Refining a nanobody against FlgN

The target was FlgN, a bacterial flagellar protein. Its binding site was mostly helical, with a short loop, and combined hydrophobic side chains with charged ones. The binder was a nanobody (VHH), numbered here sequentially along its chain. All structures and effects on binding were computed, and none was measured.

Target sequence: MITTKKTAQDILQEELLKERIAVLTRASERLTQALDTLKGIEAGIDEDMALLKAQGESPEFFGPEYRHRAKLISGVNEKIDQFNTAREYAEVRMYYLIVTREALGLRRHQRIEEFYRIPPRKQRLVER

Starting nanobody: EVQLVESGGGLVQAGGSLRLSCVASGITLSRDFTAWYRQPPGNERDWVATILFGKTIYADSVKGRFTVSRDNAKNTLYLQMNSLEPEDTATYYCWDDLATIWGQGTLVTVSS

Backbone model:
């Protein structure tokens, strides 16, 4: 029977792999959290857009409905700005996840990118 | 829909054995990276064991007592747990490189 002893190099490599697995785990969690944030902001935008659609296009000029619509459009544009900023953060988190995967020798990322699909940027509304 | 479903947990006396299973559906288990994690009551999730490109790697707390393996035909990851200790009490979760979803897990309780 042959007993194989671990070398100092074997011990170090195992510790590095353990650390990389921990980093990968945290990177996956951070990207999931970033995508959840995007979903929350998008839901708020969708609700406000539904209110704009229900109001119609032609409120009474200078009336309370006209000022209310302008405030709603401004509020939606603030949420769109927040969404696009959060989207950039999610892209950074995806990059870090890919880097941590490559540190473990994982080189095929297409399924990860499909699974963690990051929605496209949104355009601000134009006030009419 | 992608799912990982863990099973095989239960109550066992210290020194006993259990075999956990994780069946994947909606995807094929990653051939590159699959893992077991556990979450002790009131604590964060801890890594337990991994198959990385066919190499098995274990947390120090379970090395020599736990064995991870897989059956590709059944799309199933296994964790054989021997010489169980009360500190092994936790909900056990499998993890797949492509699934990235935590299931409900399977509870293992080890009594003294």
């Amino acid at each position: 029977m042959i007993t194989t002893k671990k070398t100092a190099q074997d011990i170090l490599q195992e510790e590095l792999l353990k650390e990389r697995i921990a980093v990968l785990t945290r990177a996956s969690e951070r990207l999931t959290q970033a995508l959840d944030t995007l979903k929350g902001i998008e839901a708020g935008i969708d609700e406000d857009m539904a209110l704009l659609k229900a109001q119609g296009e032609s409120p009474e000029f200078f009336g309370p409905e006209y000022r209310h619509r302008a405030k709603l459009i401004s509020g939606v544009n603030e949420k769109i700005d927040q969404f696009n900023t959060a989207r950039e953060y999610a892209e950074v988190r995806m990059y870090y996840l890919i880097v941590t995967r490559e540190a473990l020798g994982l080189r095929r990322h297409q399924r990860i990118e499909e699974f963690y699909r990051i929605p496209p940027r949104k355009q601000r509304l134009v006030e009419r | 829909e992608v799912q990982l479903v863990e099973s095989g947990g239960g109550l066992v006396q210290a020194g006993g054995s259990l075999r956990l299973s994780c069946v994947a559906s909606g995807i094929t288990l990653s051939r590159d990276f699959t893992a077991w994690y556990r979450q002790p009551p009131g604590n964060e999730r801890d890594w337990v064991a991994t198959i990385l490109f066919g190499k098995t790697i274990y947390a120090d707390s379970v090395k020599g007592r736990f064995t991870v393996s897989r059956d590709n035909a059944k799309n199933t990851l296994y964790l054989q747990m021997n010489s169980l200790e009360p500190e092994d009490t936790a909900t056990y979760y499998c993890w797949d490189d492509l699934a990235t979803i935590w299931g409900q897990g399977t509870l293992v309780t080890v009594s003294s």

In the starting model, the nanobody's Phe33, Trp47, Thr50, Ile57 and Trp95 covered a hydrophobic strip that included target Leu17, Ile21 and Leu24, while its Phe53 lay against the loop at target Gly105 and Leu106. CDR3 reached the target helix carrying Arg111, Ile112 and Phe115. Salt bridges joined binder Asp60, Lys63 and Asp97 to target Lys18, Glu14 and Arg101, respectively. Each mutant was made from the best design so far and compared with it.

1. The predicted affinity of T28I/F53Y/Y58G/L98I roughly equaled that of the starting design. In CDR2, Tyr53 kept the packing of Phe53 and added hydrogen bonds to the backbone of target Gly105 and Arg107, while Gly58 lost a faint contact with target Lys18. Ile28 in CDR1 formed a backbone hydrogen bond to target Arg111, and Ile98 in CDR3 extended its packing to target Phe115. The extra contacts brought no net benefit, and the starting design was kept.

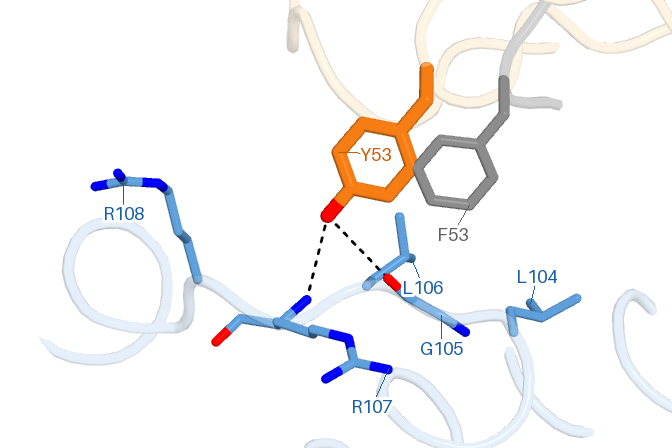
F53Y beside target Leu104 through Arg108, with the old side chain in gray, the new one in orange and target residues in blue. The close-ups each come from a single predicted structure, whose polar contacts are dashed; the text counts only contacts that most of the models share.

2. With D97Q, affinity was predicted to decrease. Asp97 in CDR3 had formed a salt bridge with target Arg101, and the mutant could not be placed on the target with confidence. Glutamine can form hydrogen bonds but carries no charge, so the loss of that ion pair was a likely cause.

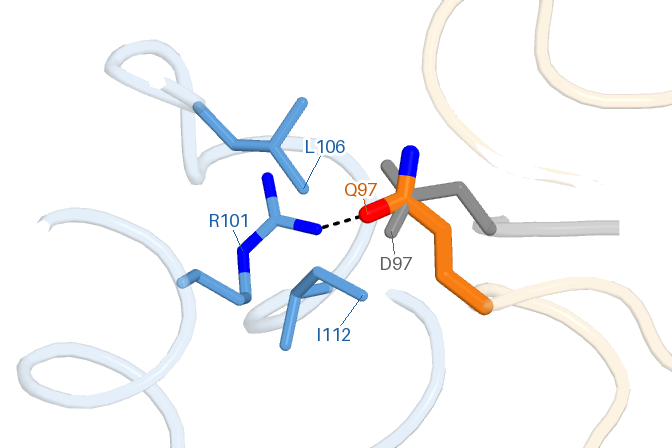
D97Q with target Arg101, Leu106 and Ile112.

3. The T28I/T100L mutant was expected to bind about as well as the starting design, which stayed in place. Thr28 had only grazed target Arg111, and this time Ile28 made no lasting contact. In CDR3, Thr100 had packed against target Phe115 and Tyr116 and hydrogen-bonded to the latter. Leu100 traded Tyr116 for target Ile112, a hydrophobic partner suited to a side chain without a hydroxyl.

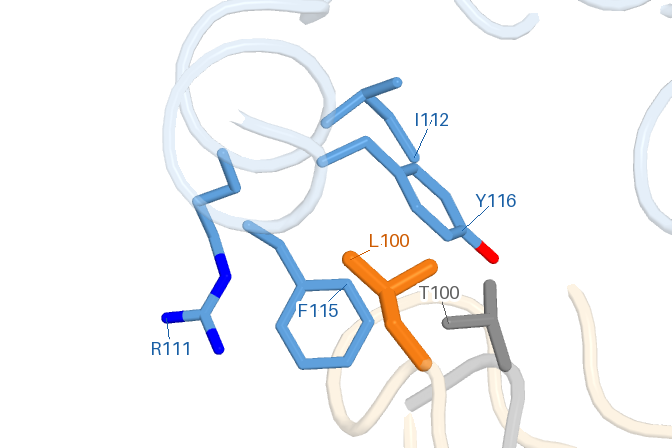
T100L with target Arg111, Ile112, Phe115 and Tyr116.

4. In terms of predicted binding, Y58D was neither a gain nor a loss, and it was not kept. Like the tyrosine before it, Asp58 only brushed target Lys18. The opposite charges were apparently too poorly placed to form a salt bridge.

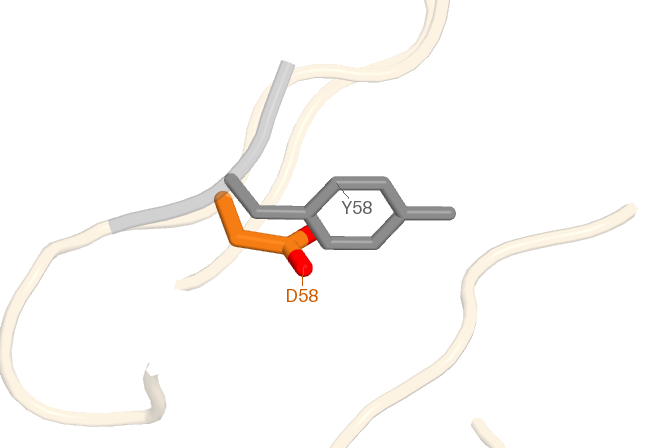
Y58D, with no target residue close enough to be drawn.

5. The computed affinity conferred by T100A exceeded that of the starting design. Ala100 gave up threonine's packing and hydrogen bond with target Tyr116 and lay against target Ile112 and Phe115. Leucine had reached the same two residues, alongside T28I, without a gain, which suggested that a small side chain let CDR3 sit more comfortably on this helix. This mutant became the best design so far.

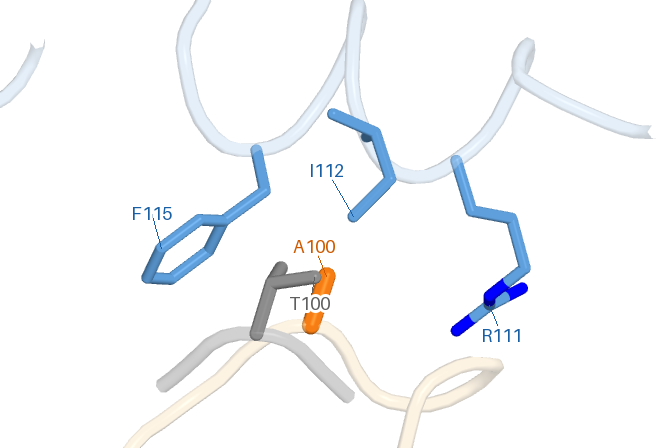
T100A with target Arg111, Ile112 and Phe115, the old binder laid onto the new pose.

6. With T50W/F53N/K55R/D97S, modelled affinity fell, and the mutant was set aside. In CDR2, the bulky Trp50 spread from target Ile21 to Leu17 and Lys18, but Asn53 lost phenylalanine's packing on the target loop and Arg55 found no steady partner. Ser97 could not maintain the salt bridge with target Arg101. The nanobody also shifted, and its Tyr37 left target Thr25. No single replacement could be blamed, although the lost charge echoed D97Q.

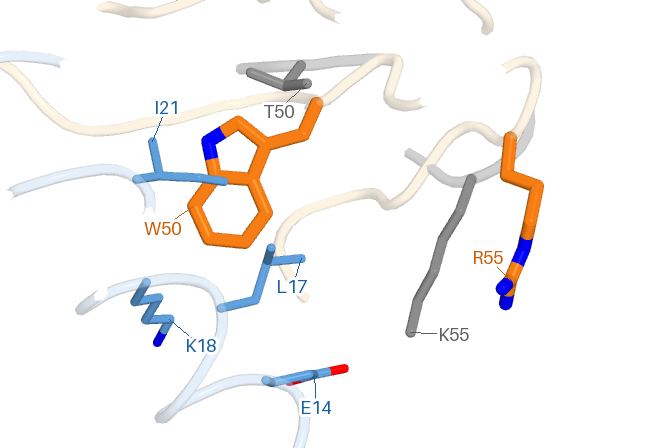
T50W and K55R with target Glu14, Leu17, Lys18 and Ile21.

7. The Y58K mutant was predicted to bind on par with the best design so far, and it was not adopted. Lys58, like tyrosine, lay at the fringe of target Lys18. Since neither charge had made a difference, this position probably faced mostly solvent.

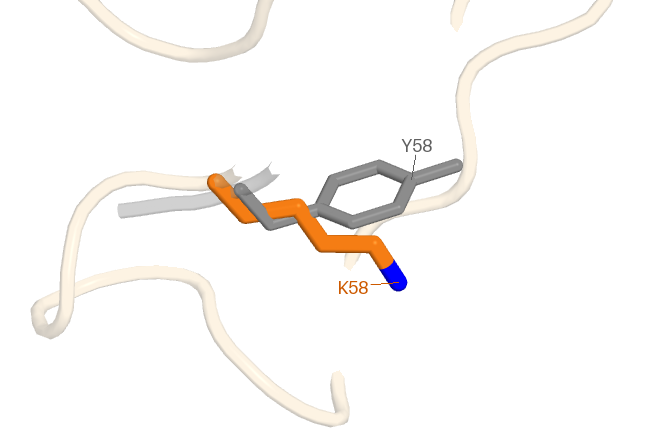
Y58K, with no target residue near enough to be shown.

8. For computed binding, L98G was an improvement over the best design so far, and it was carried forward with T100A. Leu98 had packed on target Arg111 and bonded to it through the backbone. Gly98 made only slight contact, and binder Ile101 lost its packing on target Phe115, so the contacts did not explain the gain. Glycine may have allowed CDR3 a less strained backbone shape.

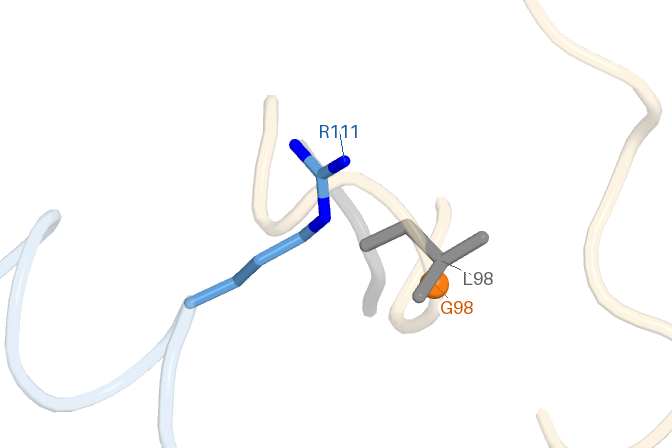
L98G beside target Arg111.

9. The predicted affinity of F33A trailed that of the best design so far by a wide margin. Phe33 in CDR1 had spanned target Leu24 and Leu106, whereas Ala33 reached only Leu106. Binder Trp95 also lost its packing on target Ile112, although binder Ile101 regained Phe115. Shrinking the ring to a methyl group probably left a hydrophobic space underfilled.

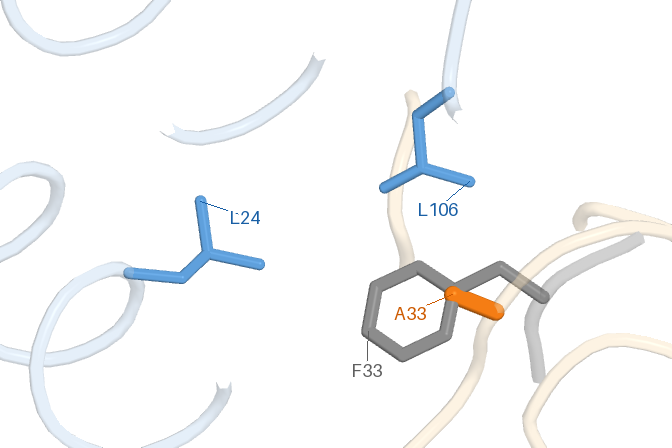
F33A with target Leu24 and Leu106.

10. With I57Y, affinity was expected to drop. Ile57 in CDR2 had packed on target Leu17 and Ile21, while Tyr57 kept Leu17 and exchanged Ile21 for Glu14. A large ring with a polar tip may have fitted this part of the strip less well than an aliphatic side chain.

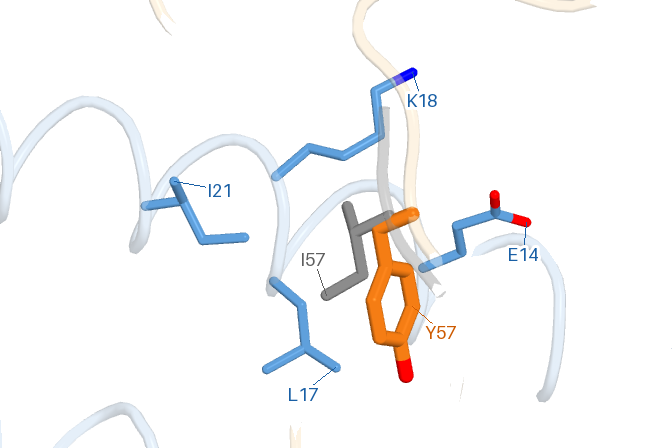
I57Y with target Glu14, Leu17, Lys18 and Ile21.

11. The I57L mutant was modelled as binding about as well as the best design so far, and it was not taken up. Leu57 made the same exchange of target Ile21 for Glu14 as tyrosine had. Losing Ile21 was therefore unlikely to explain tyrosine's penalty, leaving size or shape as the more plausible reason.

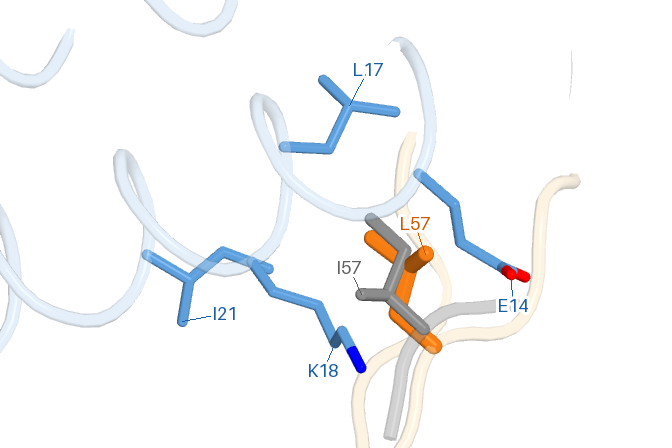
I57L with target Glu14, Leu17, Lys18 and Ile21.

12. In terms of predicted binding, T50P/K55Q was a step up, and both replacements joined the best design so far. Pro50 packed on target Ile21 as threonine had, with a nonpolar ring suited to that partner, and Gln55 remained peripheral, near target Leu17. Elsewhere, framework Glu44 gained a salt bridge with target Arg30 and a hydrogen bond to target Gln33, while binder Tyr37 lost its bond to target Thr25 and binder Ala100 left target Phe115. A subtle reseating may have helped, but neither replacement was tested alone.

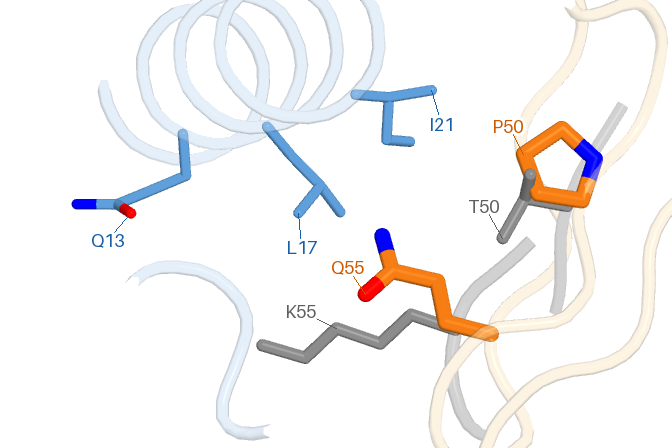
T50P and K55Q with target Gln13, Leu17 and Ile21.

13. The computed affinity conferred by F33L about matched that of the best design so far, so phenylalanine stayed. Leu33 kept target Leu106 but lost Leu24, as alanine had, and binder Leu52 came off target Leu104. The contrast with alanine suggested that hydrophobic bulk mattered more than an aromatic ring or the Leu24 contact itself.

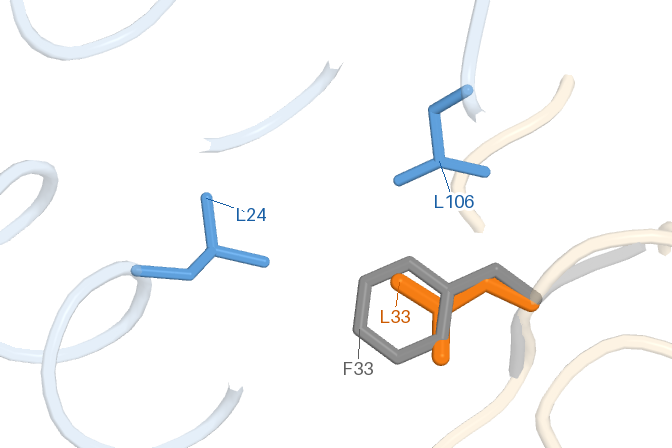
F33L with target Leu24 and Leu106.

14. With G98P, affinity was predicted to fall sharply. In the current design, Gly98 made a backbone hydrogen bond to target Arg111. Pro98 packed on target Arg111 and Ile112 but lost that bond, and although other contacts appeared, binder Glu44 and Leu52 lost their partners. Proline has a rigid backbone and no amide hydrogen, so the result fitted the idea that CDR3 benefited from freedom here.

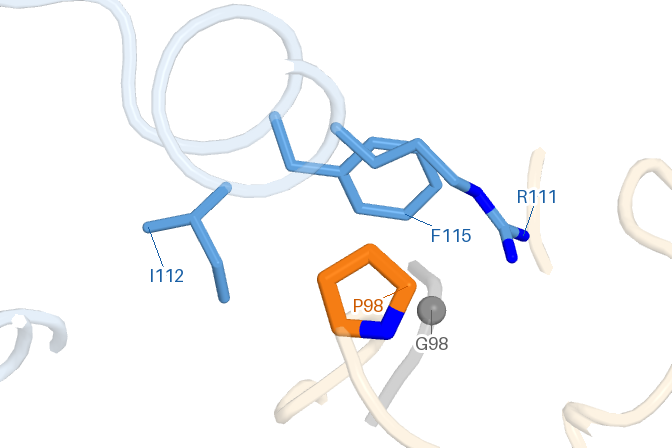
G98P with target Arg111, Ile112 and Phe115, the old binder laid onto the new pose.

15. The T34V/T56P/I57L/Y58E mutant was expected to bind more strongly than the best design so far, and it took that design's place. Positions 34 in CDR1 and 56 in CDR2 had no steady target contact before or after, and Glu58 merely skimmed target Lys18. Leu57 again settled on target Glu14 and Leu17. Binder Ala100 regained target Phe115, while binder Leu52 lost its packing on target Leu104 and binder Lys63 lost both its salt bridge with target Glu14 and an unfavorable approach to target Lys6. Because I57L alone and other replacements at position 58 had been neutral, Val34 and Pro56 may have helped shape the loops, but their roles were not isolated.

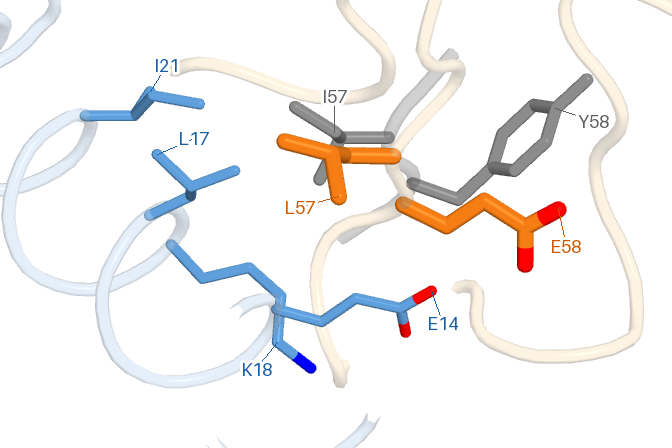
I57L and Y58E with target Glu14, Leu17, Lys18 and Ile21.

16. For modelled binding, D97S was a large step backward. Ser97 made only glancing contact with target Arg101 and Leu106, and binder Leu57 lost target Leu17. A restored hydrogen bond from binder Tyr37 to target Thr25 did not compensate. Together with D97Q, this pointed to a need for negative charge opposite Arg101.

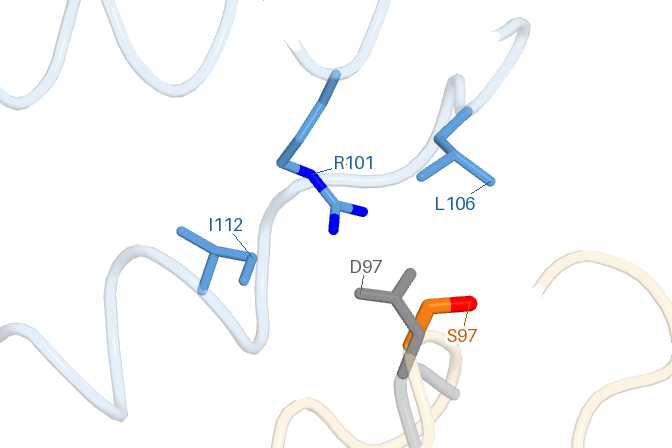
D97S with target Arg101, Leu106 and Ile112.

17. The predicted affinity of L52E lagged far behind that of the best design so far, and no reliable pose emerged. Leu52 in CDR2 had only lightly touched target Leu17, Leu104 and Leu106. Placing a carboxylate among three leucines would probably strip it of water without offering a polar partner, so even a light contact could be sensitive to chemistry.

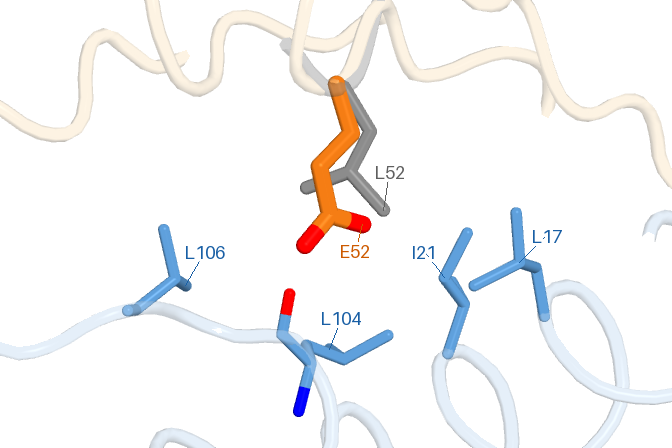
L52E with target Leu17, Ile21, Leu104 and Leu106, the mutant laid onto the earlier design's pose.

The best design overall was mutant 15, which carried T34V/T50P/K55Q/T56P/I57L/Y58E/L98G/T100A. It was predicted to bind far better than the starting nanobody, with a confidently modelled interface.

Final nanobody: EVQLVESGGGLVQAGGSLRLSCVASGITLSRDFVAWYRQPPGNERDWVAPILFGQPLEADSVKGRFTVSRDNAKNTLYLQMNSLEPEDTATYYCWDDGAAIWGQGTLVTVSS

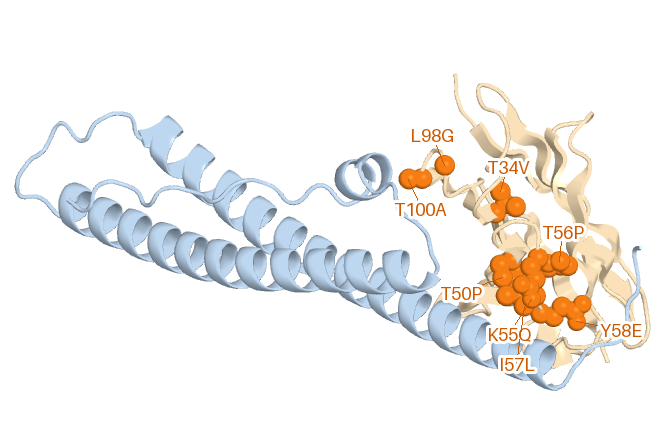
The final complex, with the target in pale blue, the binder in pale orange and side chains that differ from the start as orange spheres.

Against FlgN, the predictions favored a hydrophobic face held by well-placed charges. Binder Asp97 paired with target Arg101, and position 33 needed a sizable hydrophobic residue, phenylalanine or leucine, against target Leu106. Position 57 suited isoleucine or leucine against target Leu17, and position 52 suited leucine over glutamate. In CDR3, small residues were preferred: glycine at 98, and alanine at 100 against target Arg111, Ile112 and Phe115.

The final model also packed binder Trp47 on target Lys18 and Ile21, Phe53 on the target loop, Trp95 on target Ile112 and Trp102 on target Phe115. Binder Asp32 and Asp60 formed salt bridges with target Arg108 and Lys18. None of these positions was tested alone. Binder position 58 tolerated either charge, while the predictions argued against removing the charge at 97 and against alanine at 33, glutamate at 52, tyrosine at 57 and proline at 98.